# Redesigning a minibinder interface, one trial at a time

The target is ribosomal-protein-alanine N-acetyltransferase from Chitinophaga, and the sequence shown may be only one domain of it.

Target sequence: MHTDFYPFPSLSTNRLLLRELQLTDDVAIQALRSNADVNTYLERPAAIDLAAARQFITSTNNRFANAEGLYWVITTPSSSQLMGTICLWNYQPADGSVEIGYELMPKYQRQGFMQEAIAAVITFAFTRIQANVIKAEVDVSNQPSIKALQKHGFTEIPHQRLHEILHFELRNK

Starting binder, a minibinder of 66 residues: MKEYEKQAEEIIKKNAEKMKKLGVTLEELFERDPEAKEAVENFILTLKGMEGKRLIAEIKEEAKKQ

Modelled complex:
Amino acid sequence: MHTDFYPFPSLSTNRLLLRELQLTDDVAIQALRSNADVNTYLERPAAIDLAAARQFITSTNNRFANAEGLYWVITTPSSSQLMGTICLWNYQPADGSVEIGYELMPKYQRQGFMQEAIAAVITFAFTRIQANVIKAEVDVSNQPSIKALQKHGFTEIPHQRLHEILHFELRNK
Amino acid sequence: MKEYEKQAEEIIKKNAEKMKKLGVTLEELFERDPEAKEAVENFILTLKGMEGKRLIAEIKEEAKKQ
């Protein structure tokens, strides 16, 4: 498993540019992580100030610097506006696993953008990281995310410890 | 072990022990102990999306253990 990428590995798709999170994203990160629809299935405080948003950005960039994860901002080639985020994290070299997570602002939902971003990150995980498996955790009630994972070939795996959280995996090949 | 994983384990254990001692749910603990609530929420703000939900679920599950 290859986890150290320098410089940050931006990704391009047909419509999207997945780029590094920057401190200038602070207002957009604050808006995304404070959004009630985004937080529907997350245990995240609704009132996030700008200082907390900047602290999250710094913490996230430190995880990248330590080869502990990749956190992409979803944008287009023509605009720096944050549409959402997608990440690979929770690297487990012993079994070759990584975990995927993603969030999208409501106005960009249901337009295929998240599907396109997920496809690009899956390819990166299997070809550049050379992971054996991509894992995902999803709230049991989050049907949109469950359907998104299933469309990409993720299958649910048994997990009895945390009843409100479903576990999915996609194996390489 | 990553630094944030160590912090998560400490938070899980501390809050689960408080819940057991007082015989309360996590929601009831947070109503009675605003400082505990603030500490957990401040940590969740440094985490990615589902990490926070996993943390809350782990606290609740840990509190059920003997």

Every structure and every binding effect described here was computed, not measured.

## Trial 1: L47Y

Binding strength for the L47Y variant was predicted to be far lower than for the working design, which at this point was the starting binder. Leu47 lies in the loop between the binder's helices 3 and 4, where its backbone hydrogen-bonded to the target's Arg33. The modelling gave no reliable placement for Tyr47, so its new contacts are unknown. A plausible reason is size: a bulky aromatic ring may not have fitted where leucine did. Leu47 was kept.

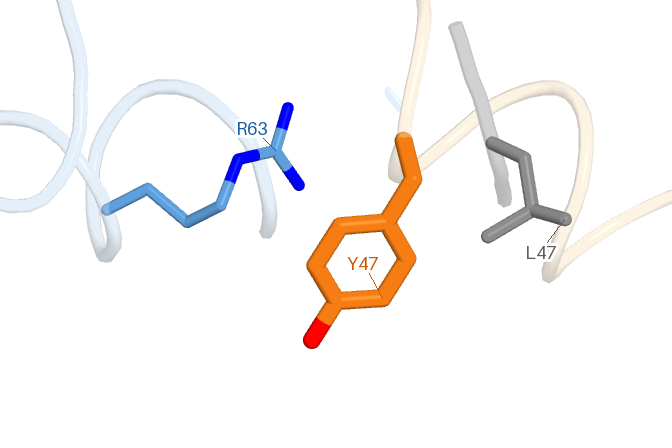
Close-up of L47Y near the target's Arg63, with the old side chain in gray, the new one in orange and the target in blue. Dashes in these pictures mark polar contacts in a single prediction; the text counts only contacts that most of the models share.

## Trial 2: K2S and T46I

With K2S and T46I together, predicted binding deteriorated greatly against the working design. Lys2, near the binder's N-terminus, had packed against the target's Glu68. Thr46, at the end of helix 3, had only slight contact with the target's Gln55, Phe56, Ser59 and Arg63. Neither new residue could be placed with confidence. Serine is shorter than lysine and uncharged, so a favorable approach to acidic Glu68 was probably lost, but the pair cannot be separated. Both substitutions were dropped.

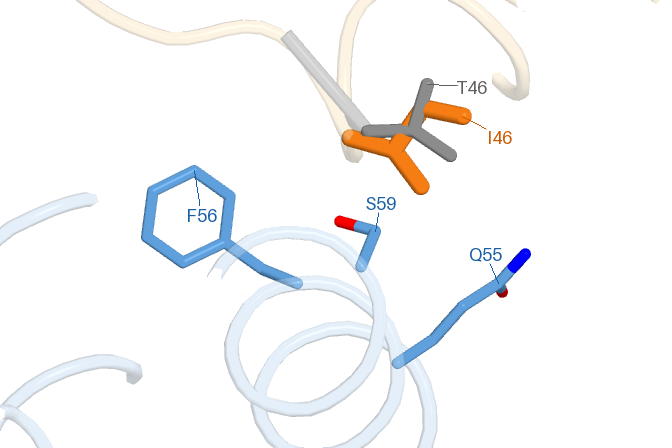
Close-up of T46I near the target's Gln55, Phe56 and Ser59.

## Trial 3: M50L

When M50L was introduced into the working design, binding to the target was, by prediction, severely weakened. Met50, on helix 4, had packed against the target's Leu42, Glu137, Val138 and Ile165, a largely hydrophobic surface. No dependable position emerged for Leu50. Leucine is also hydrophobic and of similar size, so the contacts do not explain so large a loss; they show only that the two residues were not interchangeable here. Met50 remained.

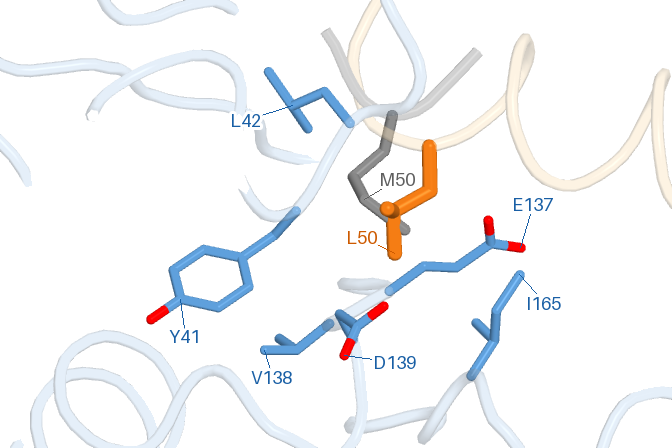
Close-up of M50L among the target's Tyr41, Leu42, Glu137, Val138, Asp139 and Ile165.

## Trial 4: L45F

The effect of L45F on binding, judged against the working design, was a large predicted reduction. Leu45, on helix 3, had packed against the target's Pro45 and Ile48, while its backbone hydrogen-bonded to the target's Arg33. The pose of Phe45 was too uncertain to read. Phenylalanine keeps the hydrophobic character but is larger, so crowding is a reasonable inference, though not one the model could show. The working design kept Leu45.

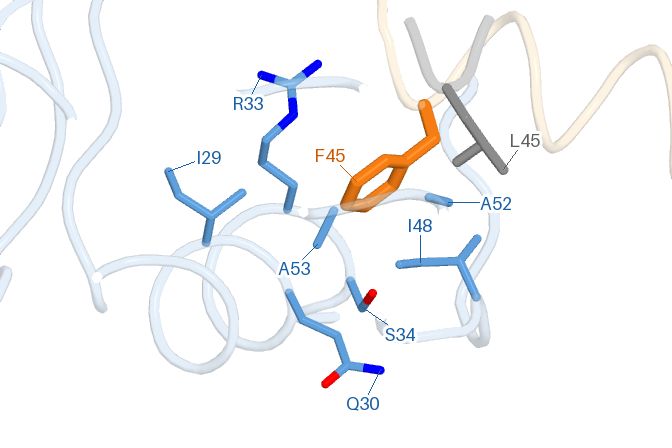
Close-up of L45F near the target's Arg33, Ile48 and Ala52, with neighboring residues of the target.

## Trial 5: M50R and R54Y

For M50R with R54Y, binding to the target was predicted to be far lower. Both positions are on helix 4. Met50 had covered the target's Leu42, Glu137, Val138 and Ile165; Arg54 had formed salt bridges with the target's Glu99 and Glu137 and packed against its Trp89. The new contacts could not be resolved. The double change put a charge against a mostly hydrophobic surface and removed one that faced two acids, and either could have contributed. Neither substitution was carried forward.

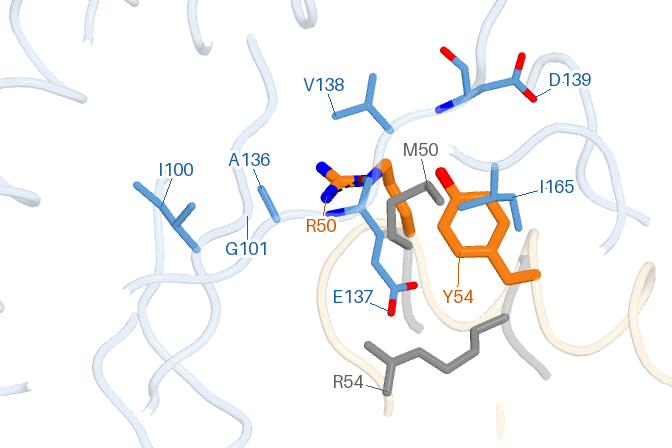
Close-up of M50R and R54Y near the target's Glu137, Val138, Asp139 and Ile165.

## Trial 6: K53N and R54K

Binding strength for the variant with K53N and R54K was predicted to be far lower than for the working design. Lys53, on helix 4, had made salt bridges with the target's Glu43 and Asp139 and packed against Ile165. Its neighbor Arg54 had paired with the target's Glu99 and Glu137. Neither replacement settled into a trustworthy pose. Asparagine has no charge to offer the two acids, which may account for part of the loss; R54K kept the positive charge, and its share is unknown. The working design was unchanged.

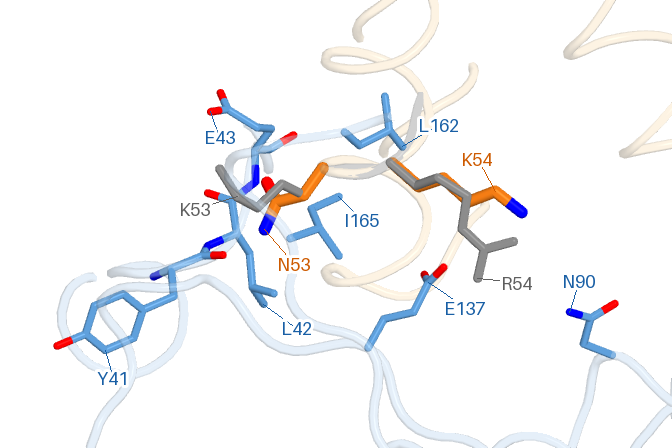
Close-up of K53N and R54K, laid onto the earlier design's pose, near the target's Glu43, Asn90, Glu137 and Ile165.

## Trial 7: Y4K and K53R

With Y4K and K53R, predicted binding again deteriorated greatly against the working design. Tyr4, on helix 1, had packed against the target's Arg63, and Lys53 had bridged the target's Glu43 and Asp139. The variant's interface could not be modelled with confidence. Y4K set a positive charge beside the positive Arg63, so repulsion is a likely contributor. K53R preserved the charge, and the contacts do not say whether it did harm. Tyr4 and Lys53 both stayed.

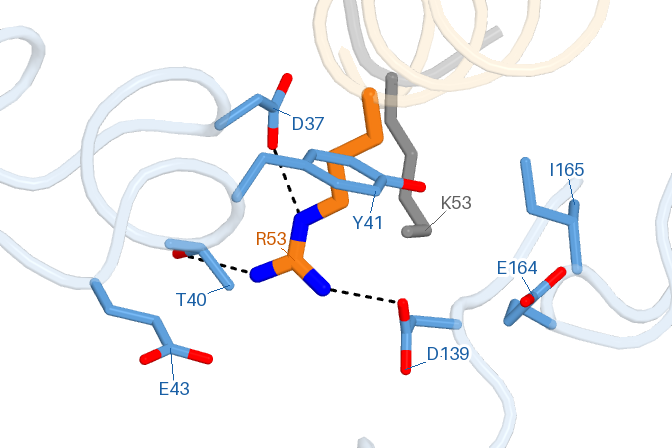
Close-up of K53R near the target's Tyr41, Glu43, Asp139, Glu164 and Ile165.

## Trial 8: I44K and R54N

When I44K and R54N were introduced into the working design, predicted binding to the target was much weakened. Ile44, on helix 3, had packed against the target's Pro45. Arg54, on helix 4, had held its salt bridges with the target's Glu99 and Glu137. No firm contacts could be assigned to Lys44 or Asn54. Asparagine is neutral and cannot replace those salt bridges, which may explain some of the loss; the part played by Lys44 cannot be isolated. Both changes were set aside.

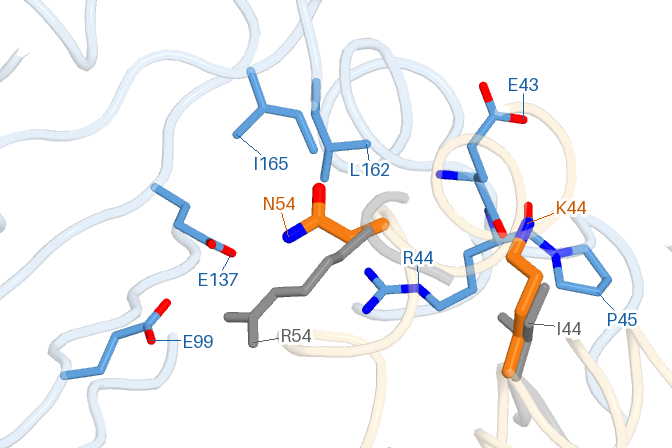
Close-up of I44K and R54N, laid onto the earlier design's pose, near the target's Glu43, Pro45, Glu99 and Glu137.

## Trial 9: K48G

The effect of K48G on binding, judged against the working design, was a predicted improvement. Lys48, in the loop before helix 4, had packed against the target's Tyr71, Cys87 and Trp89, but its positive charge lay close to the target's Arg63. Gly48 made only slight contact, with the target's Arg33 and Phe56. Nearby, the backbone of Thr46 gained a hydrogen bond to the target's Ser59. Relief from like-charge repulsion probably outweighed the lost packing. K48G entered the working design.

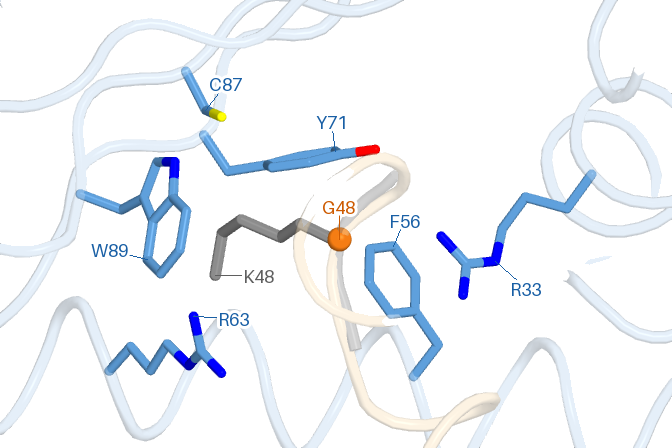
Close-up of K48G near the target's Arg33, Phe56, Arg63, Tyr71, Cys87 and Trp89.

## Trial 10: L45R and E51L

For L45R with E51L, binding to the target was predicted to be far lower. Leu45 had packed against the target's Pro45 and Ile48. Glu51, on helix 4, had formed a salt bridge with the target's Arg63 and packed against its Trp89. How Arg45 and Leu51 would sit remained unclear. Leucine cannot form the salt bridge, and L45R placed a charge where a hydrophobic side chain had been; both may have hurt. The design carrying K48G continued unaltered.

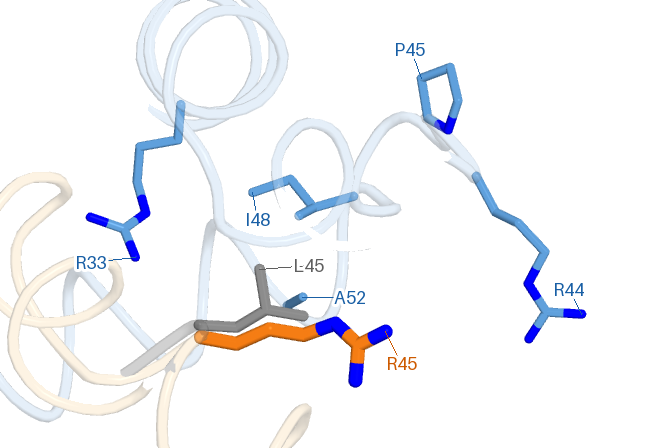
Close-up of L45R near the target's Arg33, Arg44, Pro45, Ile48 and Ala52.

## Trial 11: I56N

Binding strength for the I56N variant was predicted to be far lower than for the working design. Ile56, on helix 4, had packed against the target's Glu43, its only listed contact. Asn56 had no pose worth interpreting. The substitution exchanged a hydrophobic side chain for a polar one, yet a single contact with an acidic residue does not explain so large a drop. Ile56 was retained.

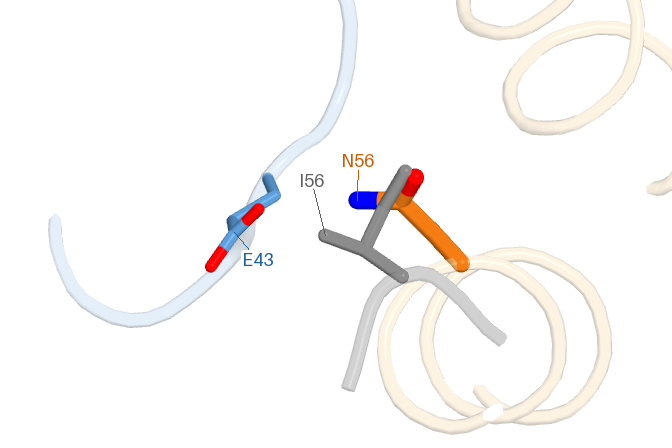
Close-up of I56N, laid onto the earlier design's pose, near the target's Glu43.

## Trial 12: E9Q and T46I

With E9Q and T46I, predicted binding improved over the working design. Residue 9, on helix 1, had no steady contact with the target either before or after. At position 46, Thr46 had packed against the target's Gln55 and hydrogen-bonded through its backbone to Ser59; Ile46 packed against both residues but lost that bond. Lys53 also lost its salt bridge with the target's Glu43. The wider packing of Ile46 may have helped, but the credit cannot be divided. Both substitutions were carried forward.

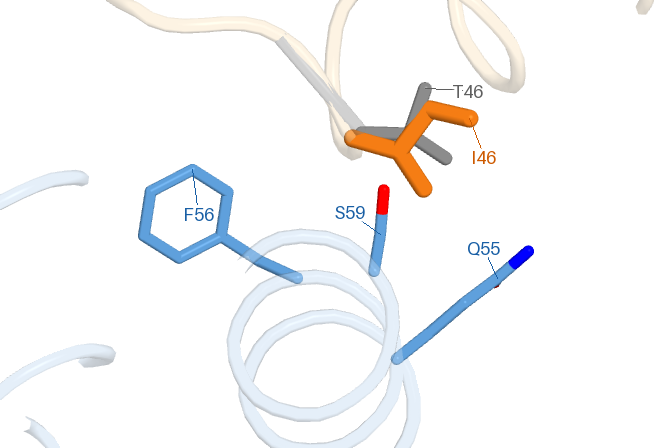
Close-up of T46I near the target's Gln55, Phe56 and Ser59.

## Trial 13: K53E

When K53E was introduced into the working design, predicted binding to the target was greatly weakened. Lys53 had kept its salt bridge with the target's Asp139 and packed against Glu43, Asp139 and Ile165. Glu53 could not be located reliably. Here the substitution stood alone, and it reversed the charge: a negative side chain facing Glu43 and Asp139 would be expected to repel them. Lys53 was kept.

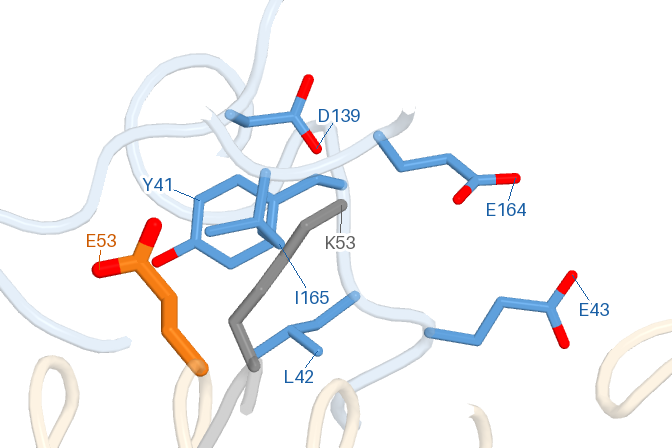
Close-up of K53E near the target's Tyr41, Leu42, Glu43, Asp139, Glu164 and Ile165.

## Trial 14: A57K

The effect of A57K on binding, judged against the working design, was a large predicted reduction. Ala57, on helix 4, had packed against the target's Leu162 and Glu164. The model offered no settled arrangement for Lys57. Lysine might have been expected to welcome the acidic Glu164, but it is much longer than alanine and charged, so a poor fit beside hydrophobic Leu162 is the likelier reading. Ala57 stayed in place.

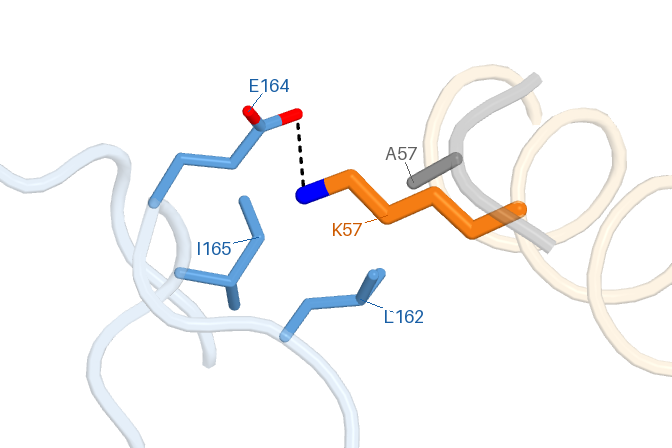
Close-up of A57K near the target's Leu162, Glu164 and Ile165.

## Trial 15: E51M and K65D

For E51M with K65D, binding to the target was predicted to be far lower. Glu51 had bridged the target's Arg63 and packed against its Trp89. Lys65, in the C-terminal tail, had lain near the target's Arg161, a like charge. The contacts of both new residues were left undetermined. Aspartate should suit Arg161 better than lysine does, so the loss of Glu51's charge opposite Arg63 is the more plausible cause, though the pair was never split. The working design did not change.

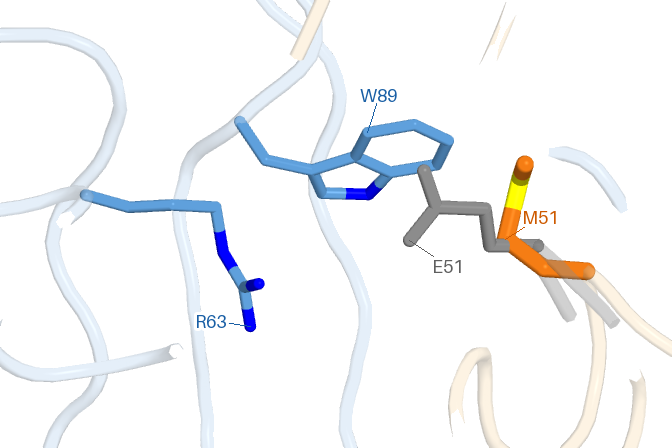
Close-up of E51M near the target's Arg63 and Trp89.

## Trial 16: I46T and E58L

Binding strength for the variant with I46T and E58L was predicted to be higher than for the working design. I46T restored the original threonine, which packed against the target's Gln55 and regained the backbone hydrogen bond to Ser59. On helix 4, Glu58 had bridged the target's Arg161 and packed against Leu162; Leu58 kept only the packing. Elsewhere, Lys53 hydrogen-bonded to the backbone of the target's Tyr41, Ala57 and Lys60 packed against His163, and Lys65 no longer lay near Arg161. Leucine suits hydrophobic Leu162, but the gain belongs to the pair. Both substitutions were adopted.

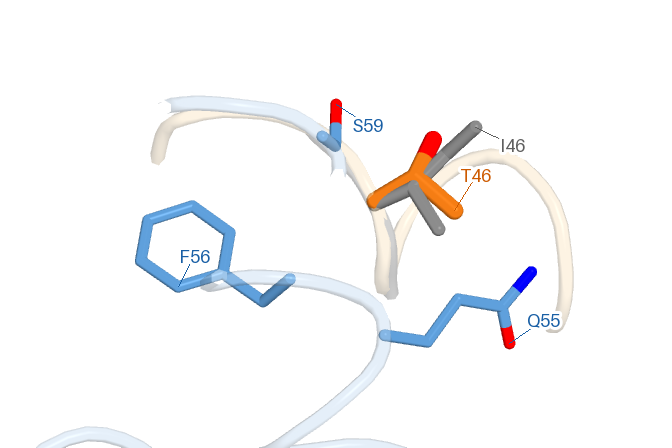
Close-up of I46T near the target's Gln55, Phe56 and Ser59.

## Trial 17: E51Q and R54T

With E51Q and R54T, predicted binding deteriorated greatly against the working design. This time the new contacts could be read. Gln51 still packed against the target's Trp89 but lost the salt bridge with Arg63. Thr54 kept packing and a hydrogen bond with Glu137, but lost both salt bridges and the contact with Trp89. Lys53 gained a salt bridge with the target's Glu164, and the backbone hydrogen bond of Thr46 moved from Ser59 to Arg63. The missing charge pairs probably outweighed these gains. Glu51 and Arg54 were kept.

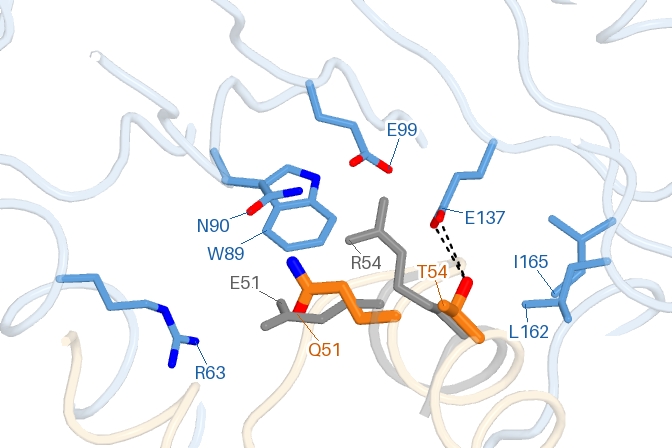
Close-up of E51Q and R54T near the target's Arg63, Trp89, Glu99 and Glu137.

## Trial 18: I44Q and R54Y

When I44Q and R54Y were introduced into the working design, predicted binding to the target was severely weakened. Ile44 by now made only slight contact with the target's Arg33, Glu43, Arg44 and Pro45, whereas Arg54 still bridged Glu99 and Glu137. Neither new side chain had a dependable pose. Tyrosine is neutral and cannot replace those salt bridges, a probable contributor, while the effect of I44Q remains unknown. The earlier residues stayed.

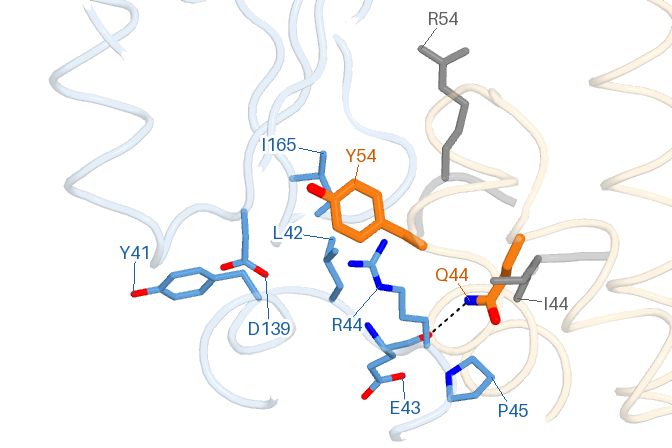
Close-up of I44Q and R54Y near the target's Glu43, Arg44, Pro45, Asp139 and Ile165.

## Trial 19: E5R and G49E

The effect of E5R and G49E on binding, judged against the working design, was a large predicted reduction. Glu5, on helix 1, had only brushed the target's Asn90 and Gln92. Gly49, at the start of helix 4, had lain lightly against the target's Arg33, Leu42, Arg44 and Glu103. The altered interface could not be pinned down. Glutamate is far larger than glycine, so crowding is possible, but such slight contacts do not settle the matter. Neither substitution was accepted.

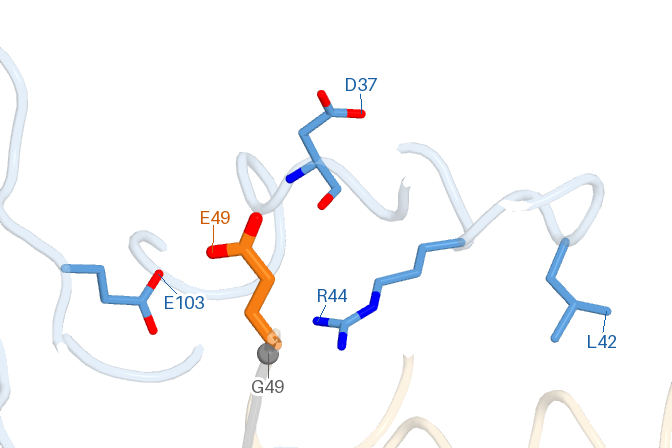
Close-up of G49E near the target's Asp37, Leu42, Arg44 and Glu103.

## The final design

The best design overall was the one that emerged from Trial 16. It differs from the starting binder by E9Q, K48G and E58L, with Thr46 back in its original form, and its binding was predicted to be far stronger than that of the start.

Final binder sequence: MKEYEKQAQEIIKKNAEKMKKLGVTLEELFERDPEAKEAVENFILTLGGMEGKRLIALIKEEAKKQ

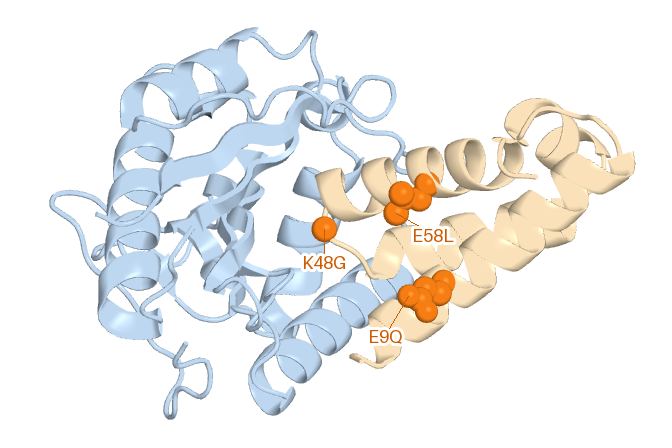
The whole final complex, with the target in pale blue, the binder in pale orange and the side chains that differ from the start as orange spheres.

## What this target wants from a binder

The predictions favor a binder whose helix 4 matches charge with charge. Position 53 calls for a positive side chain facing the target's Glu43 and Asp139: the reversal to glutamate failed on its own, while arginine and asparagine failed only in company. Arginine at 54, opposite Glu99 and Glu137, and glutamate at 51, opposite Arg63, look equally valuable. Every replacement tried at either position went with a large loss, but always beside a second substitution, so that advice is less certain.

Between these charges, the interface favors hydrophobic side chains of particular shape. Met50 against Leu42, Val138 and Ile165, and Leu45 against Pro45 and Ile48, did not tolerate even a hydrophobic substitute. Small Ala57 beside Leu162 did not tolerate lysine. Leu47 and Ile56 are also best kept, although their contacts explain less. Leucine at 58 appears to suit Leu162, with the caution that it arrived together with I46T.

In the loop before helix 4, the predictions favor glycine at 48 over a lysine near Arg63, the one improvement traced to a single substitution. Position 46 is less clear, since both threonine and isoleucine appeared in improved designs. The main things to avoid are positive charge near Arg63, negative charge near Glu43 and Asp139, and bulk or charge where a compact hydrophobic side chain already fits.